# Reading a nanobody's interface with TusB

The target is TusB, a sulfurtransferase complex subunit from Candidatus Desantisbacteria. The site of interest combines a largely nonpolar helical surface with neighboring strands and loops, where hydrophobic side chains lie beside polar and charged ones.

Target sequence: MALYLVDKPNGEIAASVSAMDSDAKVVLIKDGVYLNPSTMHGKVYAMEDDVHARGLKDRLAGKAESIGYPQLVDLIVGNKVVNLA

Starting nanobody: DVQLVESGGGLVQAGGSLRLSCAASGFTGSDYIEYWGRQAPGKGREWVSGILSRNGETYYASSVKGRFTISRDNAKNTLYLQMNNLKPEDTALYYCATFDFDLSDDSPDQGYWGQGTQVTVSS

Residues are numbered sequentially along each chain, not by an antibody scheme. All structures and outcomes here are computed rather than measured, so read every effect on binding as a prediction.

At the start, the nanobody's CDR1 and CDR2 loops and its framework residue W47 cover the target's helical stretch from Y69 to V77. CDR3 reaches the target's strands at L5, I29, V81 and N83. Each mutant is built on, and compared with, the best design so far, called the baseline.

## CDR3 and CDR1 across the strands and helix

The first mutant combines two CDR3 substitutions, F101L + Q110N. F101 rests against the target's Y69 and L72 and makes a backbone hydrogen bond to its K30, while Q110 only grazes the target's N83. The prediction: probably a better binder.

L101 keeps the backbone bond but gives up the packing, and the nanobody's I33 now meets the target's Y69. N110, an amide one carbon shorter than glutamine, settles against N83 and hydrogen-bonds to it. That closer fit may explain the gain, though neither substitution is tested alone. Both enter the baseline.

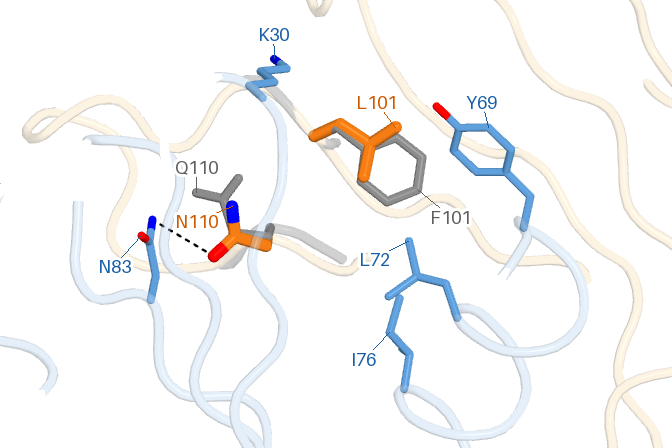
F101L + Q110N, with old side chains in gray, new ones in orange, and target residues K30, Y69, L72, I76 and N83 in blue. In every panel, a dashed line is a polar contact in that particular model; the text goes by what most predictions agree on, which may be fewer bonds.

In CDR1, Y35 lies on the target's V73 and V77. In CDR3, L103 nestles among the target's L5, D7, I29 and N83. Consider Y35A + L103T, which is predicted to worsen binding.

A35 hardly reaches V73. T103 stays against L5 and D7 and hydrogen-bonds to D7, but no longer packs with I29 or N83. Elsewhere, the nanobody's I33, W47 and W113 pick up contacts with the target's L72, V77 and I76, respectively. These additions apparently cannot repay the nonpolar surface lost with the smaller side chains, although the cost cannot be assigned to either one. The baseline stands.

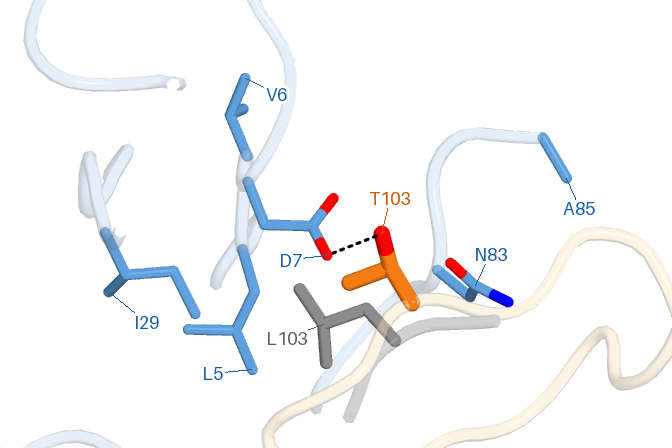
The L103T substitution, with target residues L5, V6, D7, I29, N83 and A85.

S107R puts a long, positive side chain in place of a CDR3 serine that just brushes the target's N83. In the models, it appears to be neutral for binding.

R107 makes a backbone hydrogen bond to N83, as does the nanobody's S104, and the nanobody's D102 forms a salt bridge with the target's K30. The added contacts bring no clear benefit, for reasons they do not reveal. Serine stays.

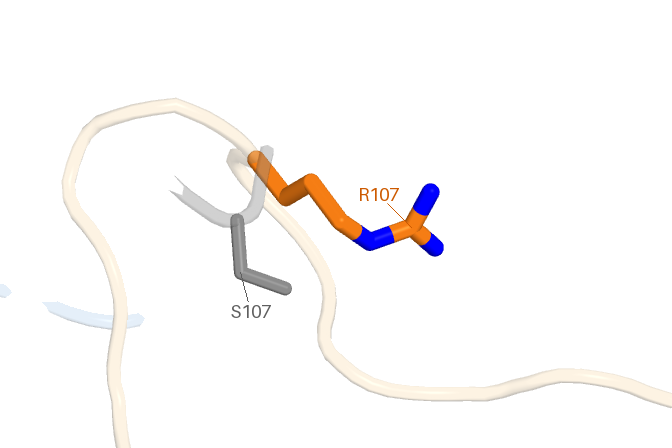
S107R, with no target residue near enough to be drawn.

F99Y adds a hydroxyl to a CDR3 ring that sits against the target's L5, I76 and V81. The computed verdict: probably a worse binder.

Y99 retains those contacts and hydrogen-bonds to the target's N83, and the salt bridge from the nanobody's D102 to the target's K30 appears again. The contacts alone do not explain the decline. One possibility is that stripping water from a hydroxyl in such nonpolar surroundings costs more than the new bond returns. F99 is kept.

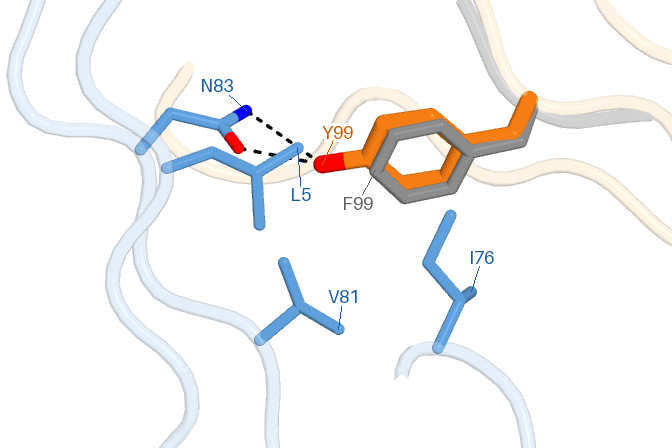
F99Y, with target residues L5, I76, V81 and N83.

## CDR2 and CDR1 around the target's Y69 and K30

Y59 in CDR2 leans on the target's Y69 and P70. Consider removing its hydroxyl with Y59F, which is expected to improve binding.

F59 holds both contacts and extends to the target's V73. A plain aromatic ring probably settles more easily onto this nonpolar part of the helix, since it has no polar tip that needs water or a partner. F59 joins the baseline.

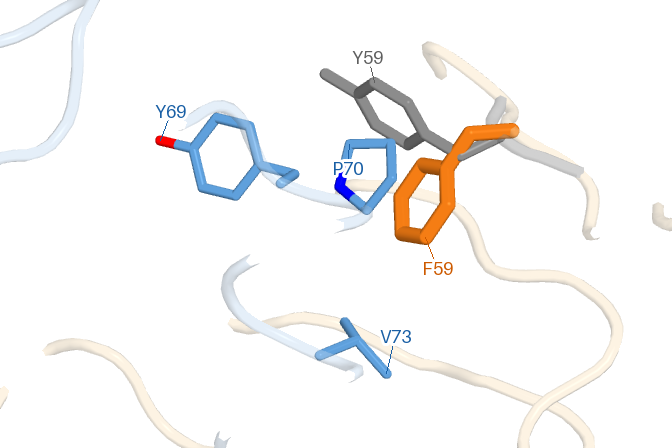
Y59F, with target residues Y69, P70 and V73.

D31G removes the CDR1 side chain that forms a salt bridge with the target's K30. As modeled, it appears to compromise binding.

G31 has no lasting contact with the target. Losing the charge pair is the simplest explanation, and glycine's flexibility may also loosen the loop. D31 remains.

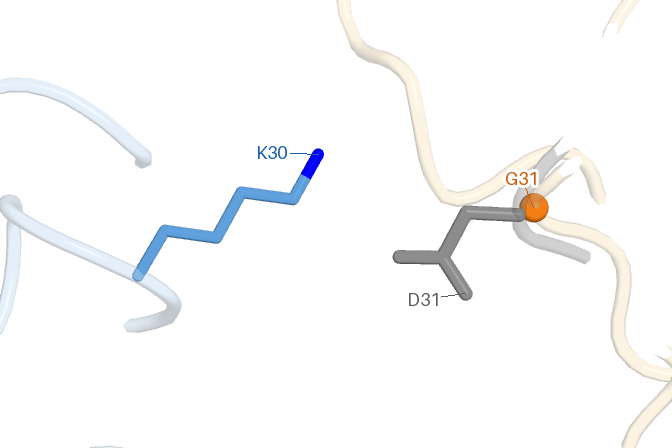
D31G, with target residue K30.

R54L replaces a CDR2 arginine that hydrogen-bonds to the target's Y69. The prediction: probably a neutral change.

L54 loses the bond and finds no steady contact in its place. This suggests that the bond is worth little, as often happens when water can substitute for either partner. With nothing gained, the baseline keeps R54.

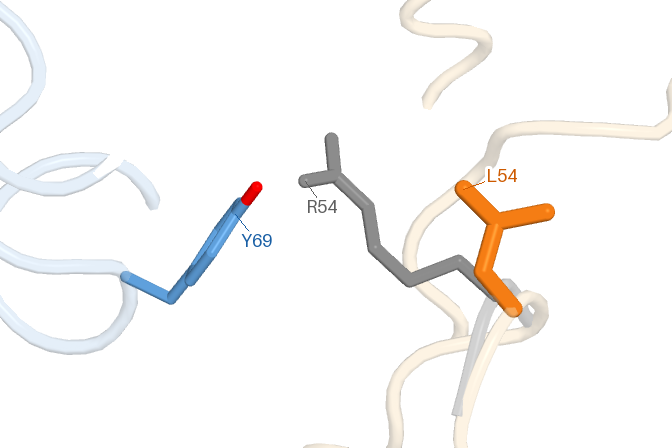
R54L, with target residue Y69.

## Nonpolar contacts in CDR3 and CDR2

Besides fitting against the target's L5, D7, I29 and N83, the nanobody's L103 makes a backbone hydrogen bond to N83. Consider L103D, which the calculations expect to weaken binding.

D103 forms a salt bridge with the target's K8, and its neighbor D102 pairs with the target's K30. However, the leucine's contacts are gone, and the new carboxylate lies close to the target's negatively charged D7. Lost packing and charge repulsion probably outweigh the salt bridges. The substitution is dropped.

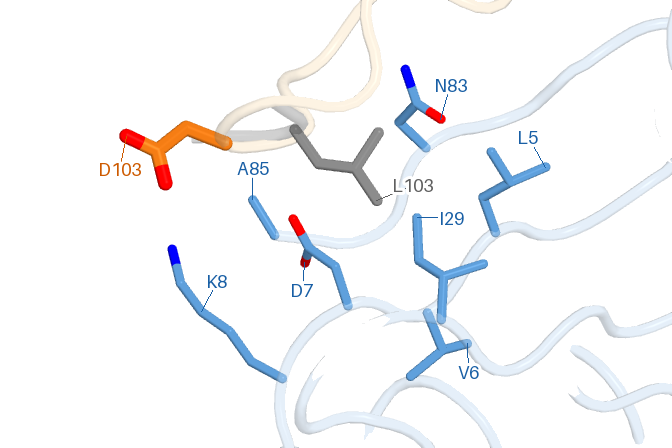
L103D, with target residues including L5, D7, K8, I29 and N83.

L52D makes the same exchange in CDR2, where L52 rests on the target's Y69. In the models, it appears to impair binding.

D52 still touches Y69, and the nanobody's I33 gains contact with the target's L72, so no missing contact accounts for the result. More likely, a carboxylate is a poorer partner than leucine for an aromatic ring and is costly to shield from water. L52 stays.

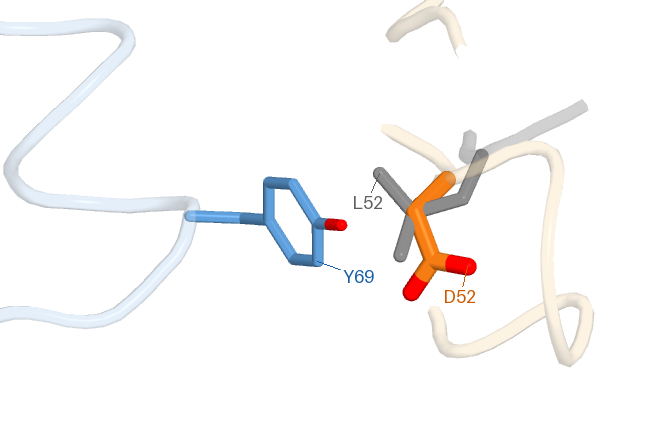
L52D, with target residue Y69.

F59Y + L103P alters both ends of the interface. F59 covers the target's Y69, P70 and V73, while L103 has its contacts with the target's L5, D7, I29 and N83, including the backbone bond. The computed verdict: probably a far worse binder.

The mutant has no reliable modeled placement on the target, so its contacts cannot be described. Proline restricts the backbone and lacks an amide hydrogen, which could distort CDR3, but this mutant does not separate its effect from that of F59Y. Neither is carried forward.

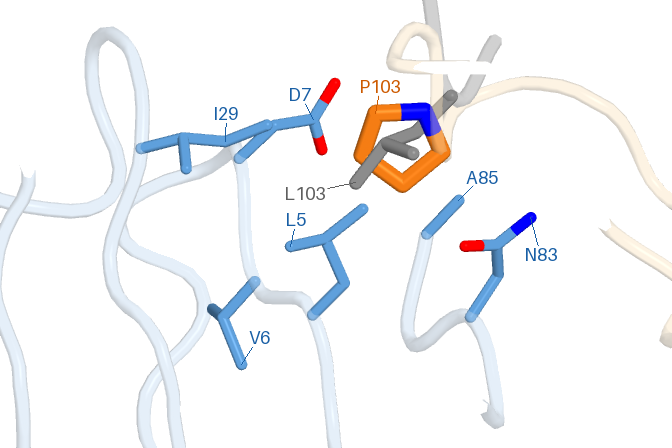
The L103P substitution, with target residues L5, V6, D7, I29, N83 and A85.

## CDR3 beside the target's N83, and CDR2 on the helix

The baseline's N110 hydrogen-bonds to the target's N83. Consider N110S, which is predicted to strengthen binding.

Serine preserves that bond, and more of the loop engages. The nanobody's S104 gains a backbone hydrogen bond to N83, its P108 bonds with N83 backbone to backbone, and its D102 forms a salt bridge with the target's K30. The smaller side chain may let CDR3 lie closer along the strand. S110 enters the baseline.

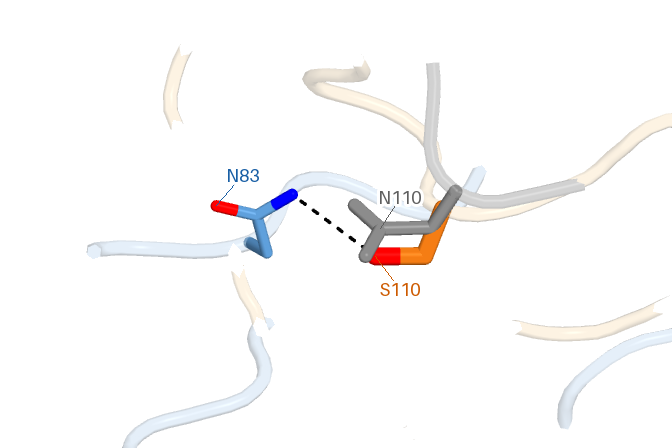
N110S, with target residue N83.

L103K brings a positive charge to the position where leucine meets the target's L5, D7, I29 and N83. As modeled, it appears to compromise binding severely.

K103 touches L5 and D7 and hydrogen-bonds to N83, but it loses I29 and forms no salt bridge with D7. The backbone bonds from the nanobody's S104 and P108 to N83 also disappear. A charged tip seems to suit this partly hydrophobic patch poorly, and accommodating it may shift the surrounding loop. L103 is retained.

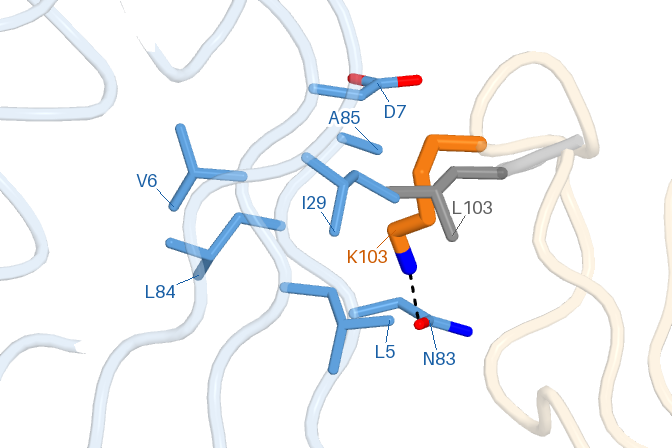
L103K, with target residues including L5, D7, I29, N83 and L84.

S107R is now tried on the updated baseline, where S107 already makes a backbone hydrogen bond to the target's N83. The prediction: probably little change in binding.

R107 makes the same bond. An interaction through the backbone need not depend on the side chain, which may be why serine and arginine fare alike. The baseline keeps serine.

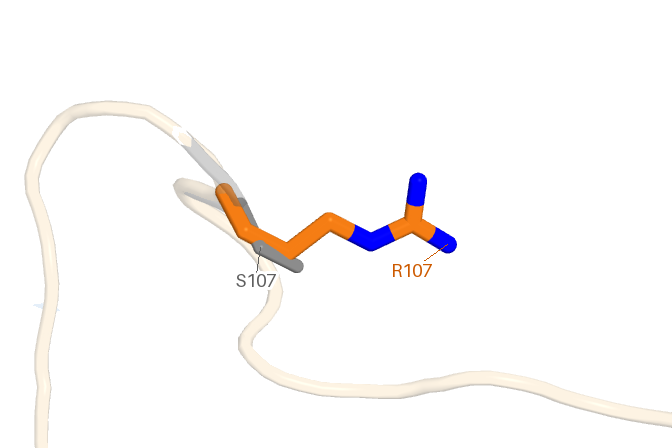
S107R, shown without target residues because none is close enough.

In this baseline, F59 still lies on the target's Y69, P70 and V73, and L103 on its L5, D7, I29 and N83. Consider F59Y + L103P here, where it is predicted to worsen binding greatly.

Once more, the models cannot place the nanobody with any certainty. The extra CDR3 bonds that came with S110 apparently do not make up for this pair of substitutions. The baseline is unchanged.

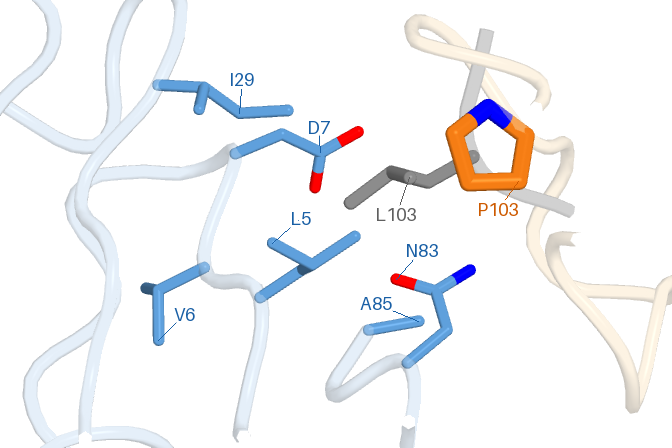
The L103P substitution, with target residues L5, V6, D7, I29, N83 and A85.

P108V replaces the CDR3 proline that hydrogen-bonds through its backbone to the target's N83. In the models, it appears to weaken binding.

V108 only skims the target's K80, V81 and V82. Its bonding to N83 is lost, as is that of the nanobody's S104. Valine has a backbone carbonyl too, so the likely difference is shape: proline's ring may hold this stretch in a conformation that faces the strand. P108 stays.

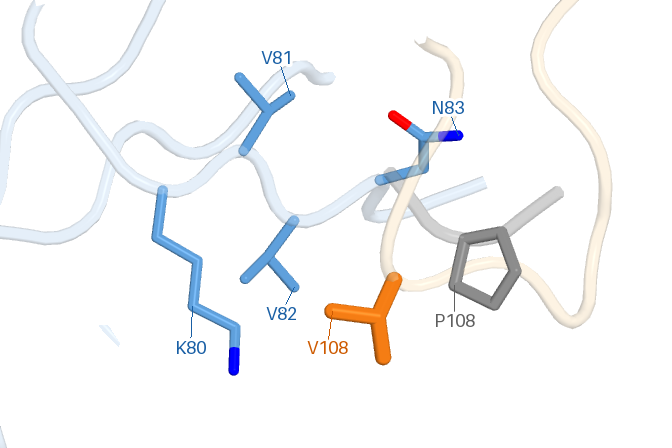
P108V, with target residues K80, V81, V82 and N83.

F59Y on its own returns the hydroxyl to the CDR2 ring that covers the target's Y69, P70 and V73. The computed verdict: probably a worse binder.

Y59 keeps Y69 and P70 but lets go of V73, mirroring the earlier exchange. The decline is smaller than with F59Y + L103P, which suggests that the proline adds much of that mutant's damage. F59 is kept.

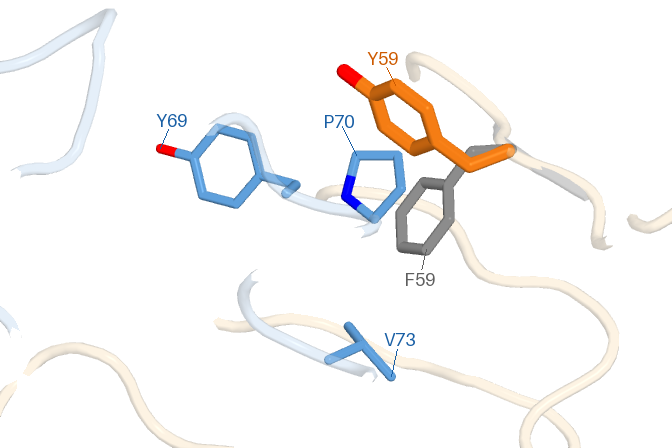
F59Y, with target residues Y69, P70 and V73.

## The whole interface

The best design differs from the start by Y59F + F101L + Q110S, with position 110 passing through asparagine on the way. It is predicted to bind far better than the starting nanobody, and its interface is modeled with confidence.

Final nanobody: DVQLVESGGGLVQAGGSLRLSCAASGFTGSDYIEYWGRQAPGKGREWVSGILSRNGETFYASSVKGRFTISRDNAKNTLYLQMNNLKPEDTALYYCATFDLDLSDDSPDSGYWGQGTQVTVSS

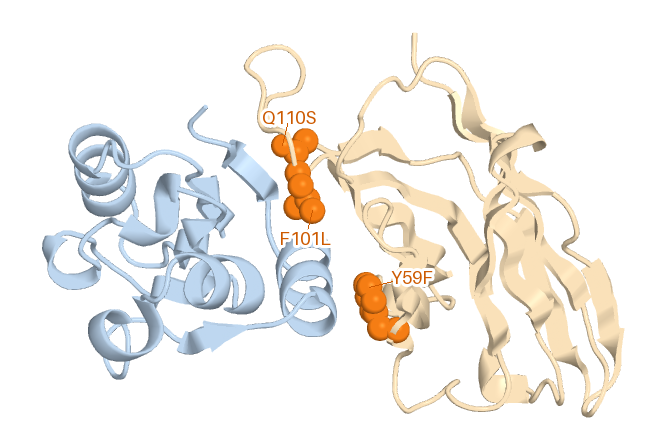
The final complex, with the target in pale blue, the nanobody in pale orange, and the side chains that differ from the start as orange spheres.

Over the target's helix, the predictions favor a nonpolar cover. The nanobody's I33, Y35, W47, L52 and F59 supply it, though only positions 52 and 59 are tested singly: leucine is preferred to aspartate at the first, and phenylalanine to tyrosine at the second. The target's K30 pairs with the nanobody's acidic D31 and D102 and makes a backbone hydrogen bond with its L101.

On the target's strands, the predictions favor hydrophobic side chains at the nanobody's F99 and L103, followed by a loop that hydrogen-bonds to the target's N83, with proline at 108 and a small polar serine at 110. Nanobody positions 54 and 107 tolerate the substitutions tried.

The predictions argue against a charge or proline at nanobody position 103, a ring hydroxyl at 59 or 99, and removing the acid at 31. Here, keeping nonpolar packing intact is expected to serve binding better than trading it for another hydrogen bond or salt bridge.